Our starting design is a 72-residue minibinder that lays two helices and a short tail against an alpha-carbonic anhydrase domain-containing protein from Ligilactobacillus agilis. Every structure and outcome here is computed, not measured.

Target: MSKLDYQLQDQWPRLSNLESPINIATPTCQFKSVADQPLTVNLTSGLVKKKDRTNGPQFLLTGTIQLGKKTYFLQKMHFHDGSEHYLNQQPAKCELHFVCQDSKKHTLVLALLANISEEAPKRNWDSLYKGQATTSAFCNFFEKQLAYYQYQGSLTTPPLLPDVTWVVLAQPTTINPSDYQIIHQDYPDNHRQLQDLKQRTITYYTY

Starting binder: QELTEDEREEREFQRIMRKAFKAGRRYKAAERRYKKAKGKSKAKAKRRYEKAKRALEAVYEEARTDHPDLFF

Predicted starting complex, target first:
């Protein structure tokens, strides 16, 4: 199966809608308290099925994401080698996207930026890519306080569908080099370049 | 021979992706022609641009409505 060629991303179909990814400039955000809209993530324990797509492997998950009073149902997650979002002009080594839908099929993508640390726990993502892992491969990403940025954007792979609610965790996490190597070896540099924010407001829900 | 559900889904994903890329190329070409058009030819170029835009929007609607689980 031929994977999508990110070197040709300037040829991808697009409608010049309000697109993703973007640079998030914290000083320009609208500030709100996380108490006004708490973010809670609950992964359902179980086997993680891998589905191979031309836009990369998709890892099927179940669980819930509560965003204030709204409930989103987790569908899957995938990786990008090289972050897609930048925080204050800084990229991360990779980005995890947890894709969710509410009861009306509105899409939320929860994004977690990650950098490499030798001290990060090994998660054995080799097993994840072999279709042999459970949800424990993603444990403890969501155990801390969750400050985040929220904005409206699009998918980052063709067909670049619009009307996506993005929730980008404010604090990048760390991952072990052994786990990063699995992402990089499988689909190197599969990140879309930054898109123009245009008139959009980014809200920073913080403590 | 019968396709598995996974194979059927991947074939449909590929079909929609091919439609999106074709419509996207036509839209991009029509947009370039409209931006460069002047005088009497600008109205015709605009109609062609809007038609190409609607064609790409129709592919997006098909993806969202008929195959929401494939693209999200």
């Amino acid at each position: 199966m031929s994977k999508l060629d990110y070197q040709l991303q300037d040829q991808w179909p697009r409608l010049s809608n309000l697109e993703s990814p973007i640079n998030i400039a914290t000083p320009t955000c609208q500030f709100k308290s996380v108490a006004d809209q708490p973010l809670t993530v609950n992964l359902t324990s179980g086997l993680v099925k891998k589905k191979d797509r031309t836009n990369g492997p998709q890892f099927l998950l179940t669980g819930t994401i509560q965003l204030g009073k709204k409930t989103y149902f987790l569908q899957k997650m995938h990786f990008h080698d090289g972050s897609e979002h930048y925080l204050n002009q800084q990229p991360a080594k990779c980005e995890l996207h947890f894709v969710c839908q509410d009861s009306k099929k509105h899409t939320l993508v929860l994004a977690l930026l990650a950098n490499i640390s030798e001290e990060a726990p090994k998660r054995n993502w080799d097993s994840l890519y072999k279709g042999q892992a459970t949800t424990s491969a993603f444990c403890n990403f969501f155990e801390k306080q969750l400050a985040y940025y929220q904005y409206q954007g699009s998918l980052t792979t063709p067909p670049l569908l619009p009307d996506v609610t993005w929730v980008v965790l404010a604090q990048p996490t760390t991952i072990n080099p052994s786990d990063y190597q699995i992402i990089h070896q499988d689909y190197p540099d599969n990140h879309r370049q930054l898109q123009d924010l245009k008139q959009r407001t980014i809200t920073y829900y913080t403590y | 021979q019968e396709l598995t559900e996974d194979e059927r889904e991947e074939r449909e994903f590929q079909r929609i992706m091919r439609k999106a890329f074709k419509a996207g190329r036509r839209y991009k070409a029509a947009e370039r022609r409209y931006k460069k058009a002047k005088g009497k030819s600008k109205a015709k170029a605009k109609r062609r641009y809007e038609k190409a835009k609607r064609a790409l929007e129709a592919v997006y609607e098909e993806a969202r409505t008929d195959h929401p689980d494939l693209f999200f």

The binder's first helix pairs acidic side chains with target Lys51 and Arg53, and sets Phe21 against target Trp12, Pro13 and Pro158. Its second helix meets target Leu15 and the loop from Pro159 to Pro162, while its tail reaches target Lys76. Each mutant carries edits to the parent, the best binder so far.

Problem: Verdict on glutamine 14 to asparagine with phenylalanine 21 to methionine?

Solution: Strongly detrimental, by prediction. In the parent, Gln14 hydrogen-bonds to target Thr54 and Phe21 rests among the target's tryptophan and proline rings. The mutant cannot be placed reliably, so blaming shorter reach or the missing ring is only inference.

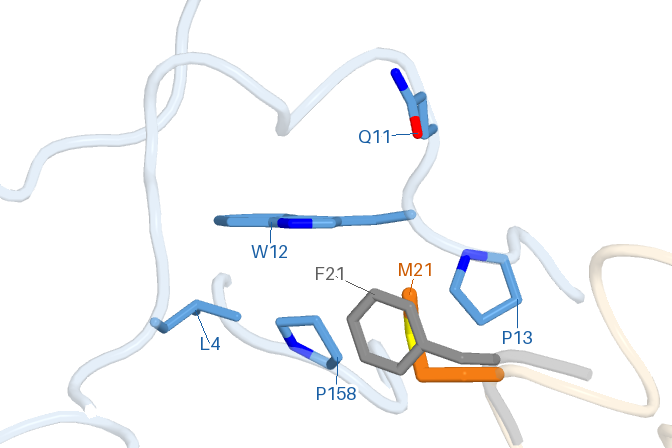
Phenylalanine 21 (gray) to methionine (orange), with target residues including Trp12, Pro13 and Pro158 in blue. Throughout, dashed lines are the polar contacts of just the one model drawn; only those that persist from model to model count as bonds in the text.

Problem: Glutamate 10 to tryptophan, lysine 28 to asparagine, tyrosine 60 to leucine and aspartate 69 to asparagine: keep or toss?

Solution: Toss; predicted binding worsens greatly. No trustworthy arrangement emerges. The replaced side chains supply the parent with a salt bridge to target Arg53 and hydrogen bonds to the target backbone at Asp10 and Pro159, any of which might matter.

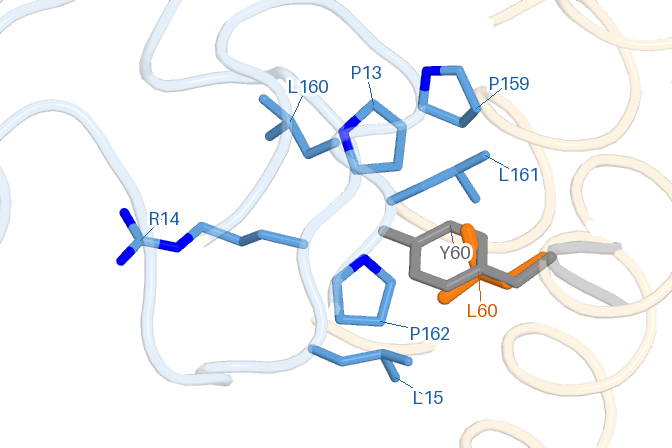
Tyrosine 60 to leucine, overlaid on the parent's pose near target Leu15 and Pro159.

Problem: Claim: alanine 20 to arginine, tyrosine 27 to arginine, leucine 56 to proline and phenylalanine 72 to isoleucine together leave binding about equal. True or false?

Solution: False; modelled binding is far worse. The binder shifts, positions 27 and 56 release target Leu15, and Phe21 leaves target Trp12 and Pro158. A proline inside a helix is one plausible culprit.

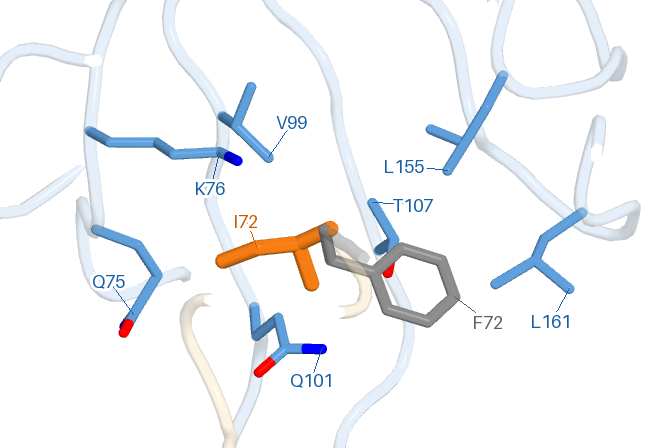
Phenylalanine 72 to isoleucine, near target Lys76, Val99 and Gln101.

Problem: What is the net effect on binding of tyrosine 60 to glutamine?

Solution: A predicted gain, making this the parent. Glutamine gives up tyrosine's packing against target Leu15 and Pro162, but hydrogen-bonds to the target backbone at Leu160 as well as Pro159. Its flexible amide probably suits that loop's exposed backbone better than a bulky ring does.

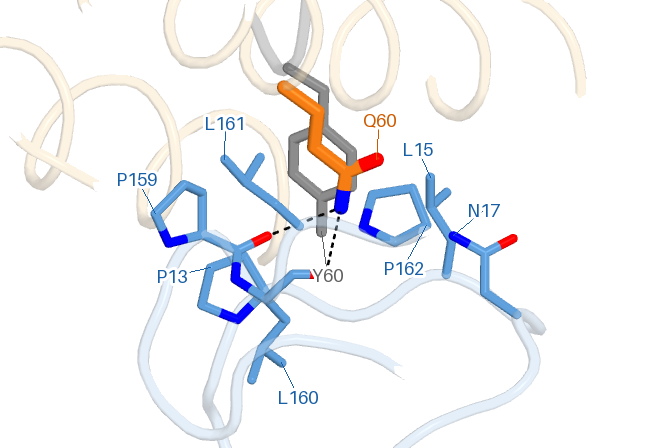
Tyrosine 60 to glutamine, beside target Pro159, Leu160 and Leu161.

Problem: Verdict on glutamate 9 to tyrosine, methionine 17 to leucine, alanine 20 to threonine and glycine 24 to tyrosine?

Solution: Very detrimental to predicted binding. Position 9 forfeits its salt bridges to target Lys51 and Arg53. Although Tyr24 reaches target Pro13 and Arg14, Phe21 loses target Trp12 and Gln60 its bond to target Pro159. The new packing apparently cannot repay those losses.

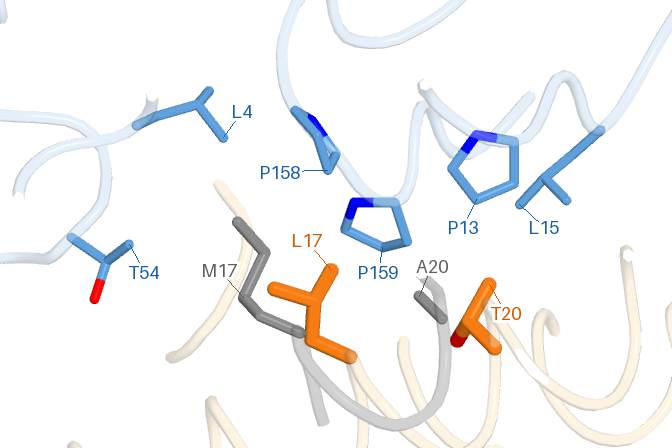
Methionine 17 to leucine and alanine 20 to threonine, near target Pro13, Leu15 and Pro158.

Problem: Glutamate 10 to aspartate, phenylalanine 21 to serine, alanine 63 to aspartate and phenylalanine 72 to leucine: keep or toss?

Solution: Toss; expected binding falls sharply, and the mutant's placement is uncertain. Serine probably cannot cover Phe21's hydrophobic patch, and aspartate puts a charge where Ala63 touches target Leu161, but neither edit is isolated.

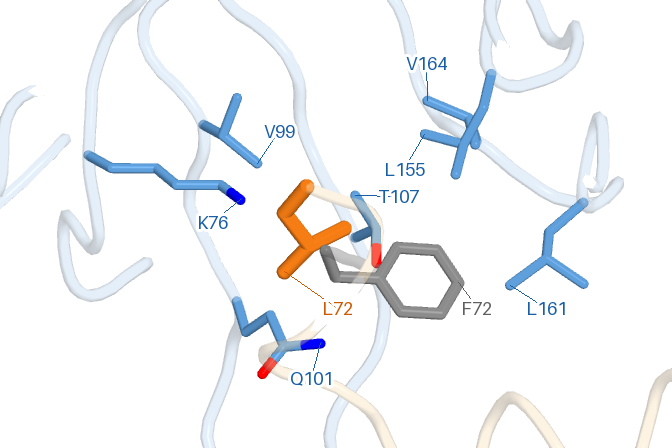
Phenylalanine 72 to leucine, near target Thr107, Leu155 and Leu161.

Problem: Claim: with phenylalanine 13 to glutamate and phenylalanine 72 to leucine, mutant and parent bind about equally. True or false?

Solution: False; the mutant is predicted to bind better and becomes the parent. Glu13 retains packing against target Arg53 and Thr54 and hydrogen-bonds to that threonine's backbone and side chain, taking over from binder Glu10. Leu72 trades hydrophobic contacts for target Gln101 but keeps its backbone bond to target Lys76. Either edit could contribute.

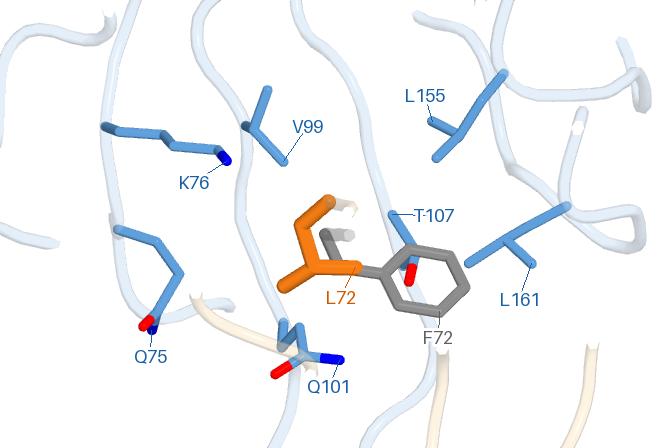
Phenylalanine 72 to leucine, beside target Lys76 and Gln101.

Problem: What is the net effect of phenylalanine 21 to isoleucine?

Solution: A large loss in computed binding. Isoleucine still touches target Trp12 and Pro158 but misses Pro13. This lone edit suggests that hydrophobicity is insufficient, and that a broad, flat ring spans the patch better.

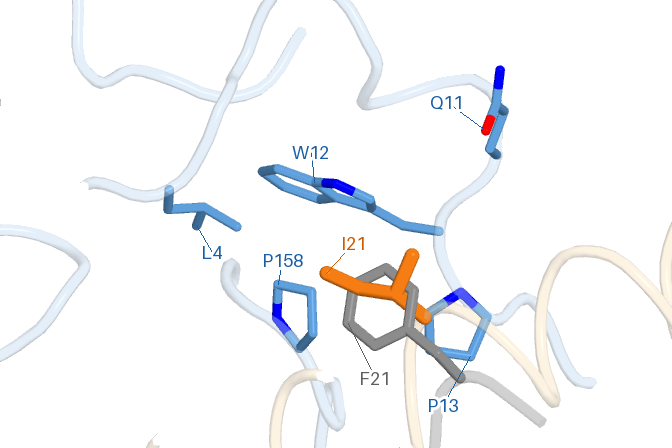
Phenylalanine 21 to isoleucine, among target Trp12, Pro13 and Pro158.

Problem: Verdict on alanine 37 to serine with aspartate 69 to asparagine?

Solution: Neutral, by prediction, so the parent stays. Position 37 makes no lasting target contact either way. Asn69 bonds to target Arg53 through its own backbone, which presumably asks little of the side chain.

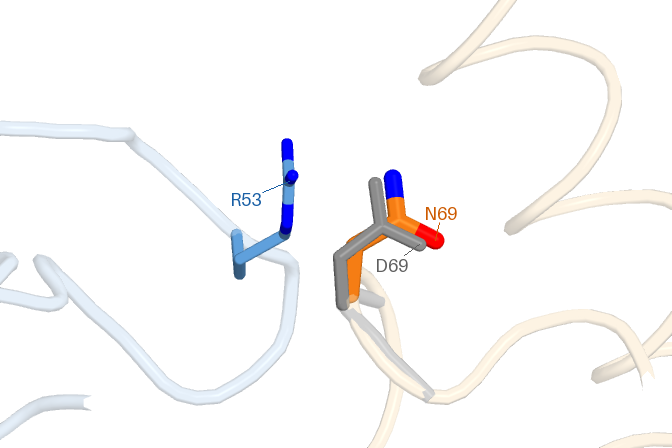
Aspartate 69 to asparagine, beside target Arg53.

Problem: Glutamate 13 to aspartate with leucine 56 to phenylalanine: keep or toss?

Solution: Toss; modelled binding is much weaker. Asp13 forms a salt bridge with target Arg53 but drops the bonds to target Thr54, and binder Asp6 loses target Lys51. Phe56 extends from target Leu15 onto Pro13 and Arg14, so wider contact guarantees nothing.

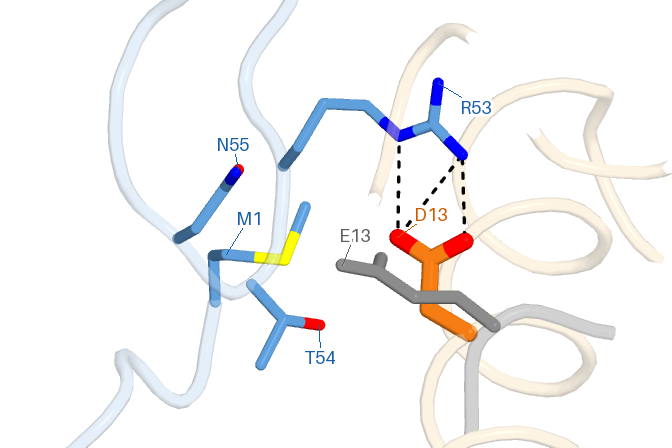
Glutamate 13 to aspartate, beside target Arg53 and Thr54.

Problem: Claim: methionine 17 to leucine, lysine 53 to arginine, glutamate 61 to arginine and leucine 70 to isoleucine together leave binding about equal. True or false?

Solution: False; predicted binding improves, and all four edits carry forward. Leu17 keeps target Pro158 and adds Thr54, while Ile70 settles against target Arg53, which leucine only grazes. The binder's new arginines make little or no target contact. Snugger packing may explain the gain, though no edit earns sole credit.

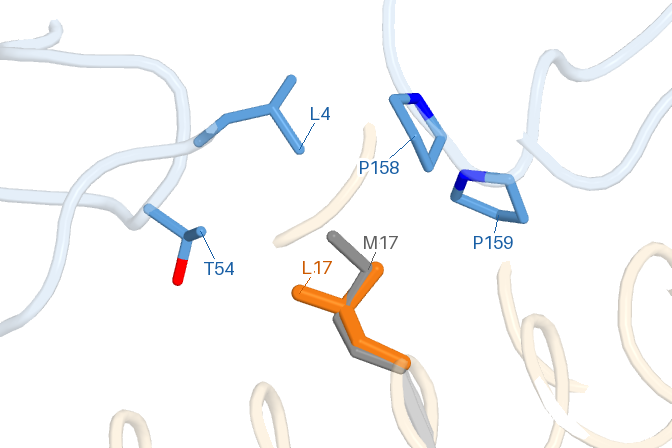
Methionine 17 to leucine, near target Thr54 and Pro158.

Problem: What is the net effect of alanine 20 to arginine with isoleucine 70 back to leucine?

Solution: A large predicted loss. Where alanine rests on target Pro13, arginine bonds to the target backbone at Pro13 and Pro159. However, position 70 loosens from target Arg53, and Gln14 loses target Thr54. Crowding at 20, poorer packing at 70, or both may be responsible.

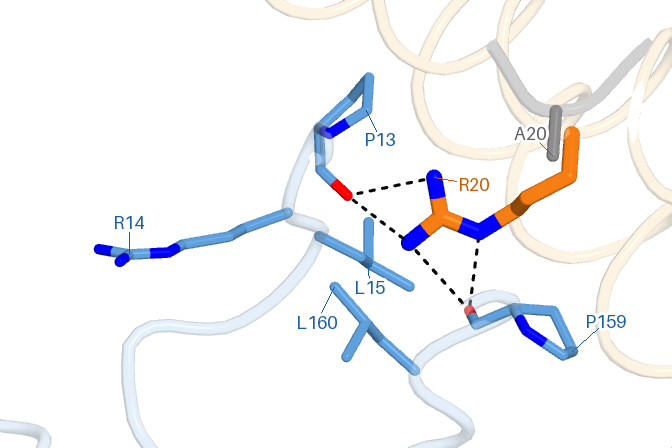
Alanine 20 to arginine, near target Pro13 and Pro159.

Problem: Verdict on alanine 37 to serine alone?

Solution: Neutral in the model, and the parent stands. Neither side chain engages the target from this loop, which probably explains the indifference.

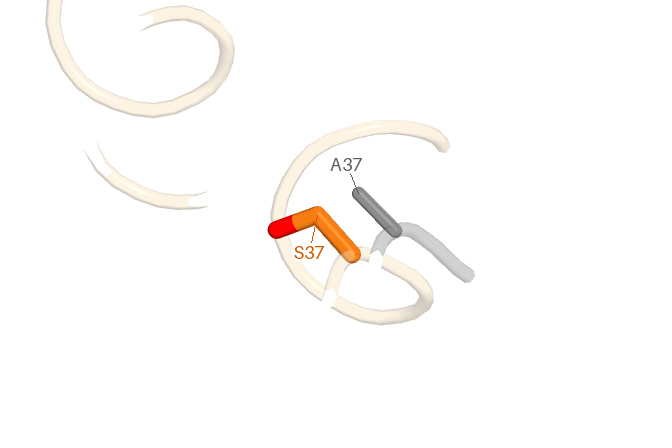
Alanine 37 to serine, with no target residue near enough to draw.

Problem: Glutamate 13 to tyrosine with glutamine 60 to valine: keep or toss?

Solution: Toss; computed binding drops steeply. Tyr13 abandons target Thr54 for the backbone of target Pro158. Val60 touches target Pro162, but its side chain cannot make glutamine's hydrogen bonds. Both losses plausibly count.

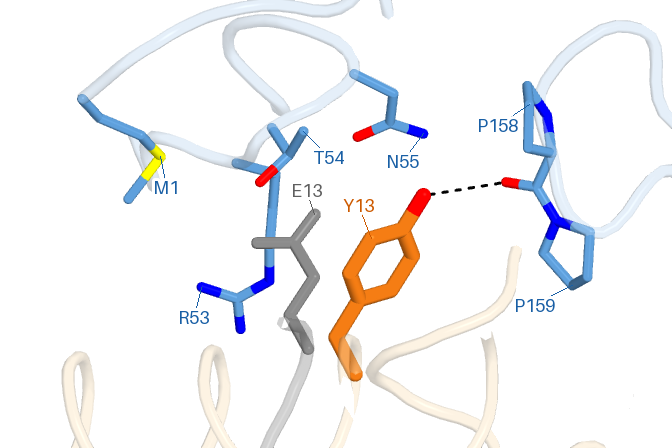
Glutamate 13 to tyrosine, near target Thr54 and Pro158.

Problem: Claim: glutamate 9 to aspartate with glutamate 13 to aspartate leaves binding about equal. True or false?

Solution: False; predicted binding is far worse. Asp9 keeps its salt bridge to target Lys51 but loses the one to target Arg53, which now pairs with Asp13. Asp13 still bonds to target Thr54, yet binder Asp6 and Gln14 lose their bonds. Charge is unchanged, so reach may matter, though these contacts hardly explain so large a drop.

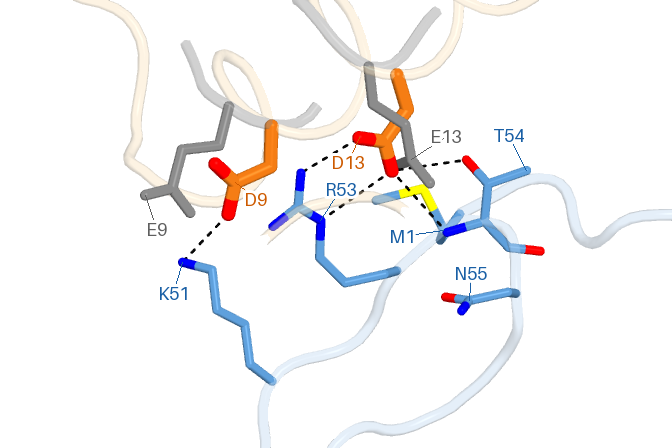
Glutamates 9 and 13 to aspartate, near target Lys51, Arg53 and Thr54.

The best design, predicted to bind far better than the start, carries Glu13, Leu17, Arg53, Gln60, Arg61, Ile70 and Leu72, and its interface is modelled with confidence.

Final binder: QELTEDEREEREEQRILRKAFKAGRRYKAAERRYKKAKGKSKAKAKRRYEKARRALEAVQREARTDHPDIFL

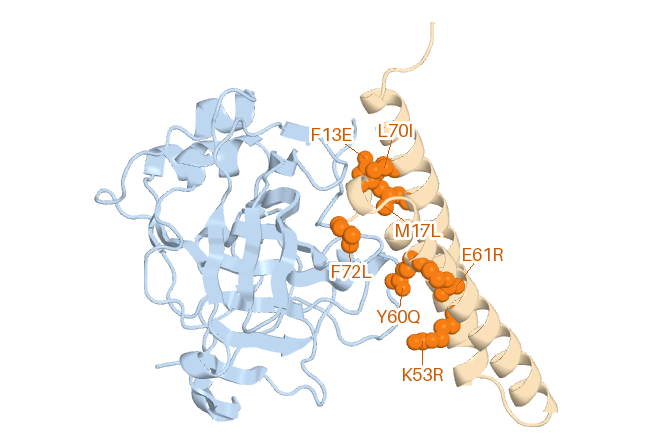
The final complex, with the target pale blue, the binder pale orange and changed side chains as orange spheres.

What, then, does this target want? Most clearly, the predictions favor phenylalanine at binder position 21, spanning target Trp12, Pro13 and Pro158, and glutamine at 60, bonding to the target backbone at Pro159 and Leu160.

On the weaker evidence of combined edits, they favor glutamates at 9 and 13 facing target Lys51, Arg53 and Thr54, leucine at 17 against target Pro158, isoleucine at 70 against target Arg53, and Tyr27 and Leu56 around target Leu15. They argue against shortening those glutamates, enlarging Ala20, putting proline in the second helix, removing the ring at 21 or leaving position 60 unable to hydrogen-bond.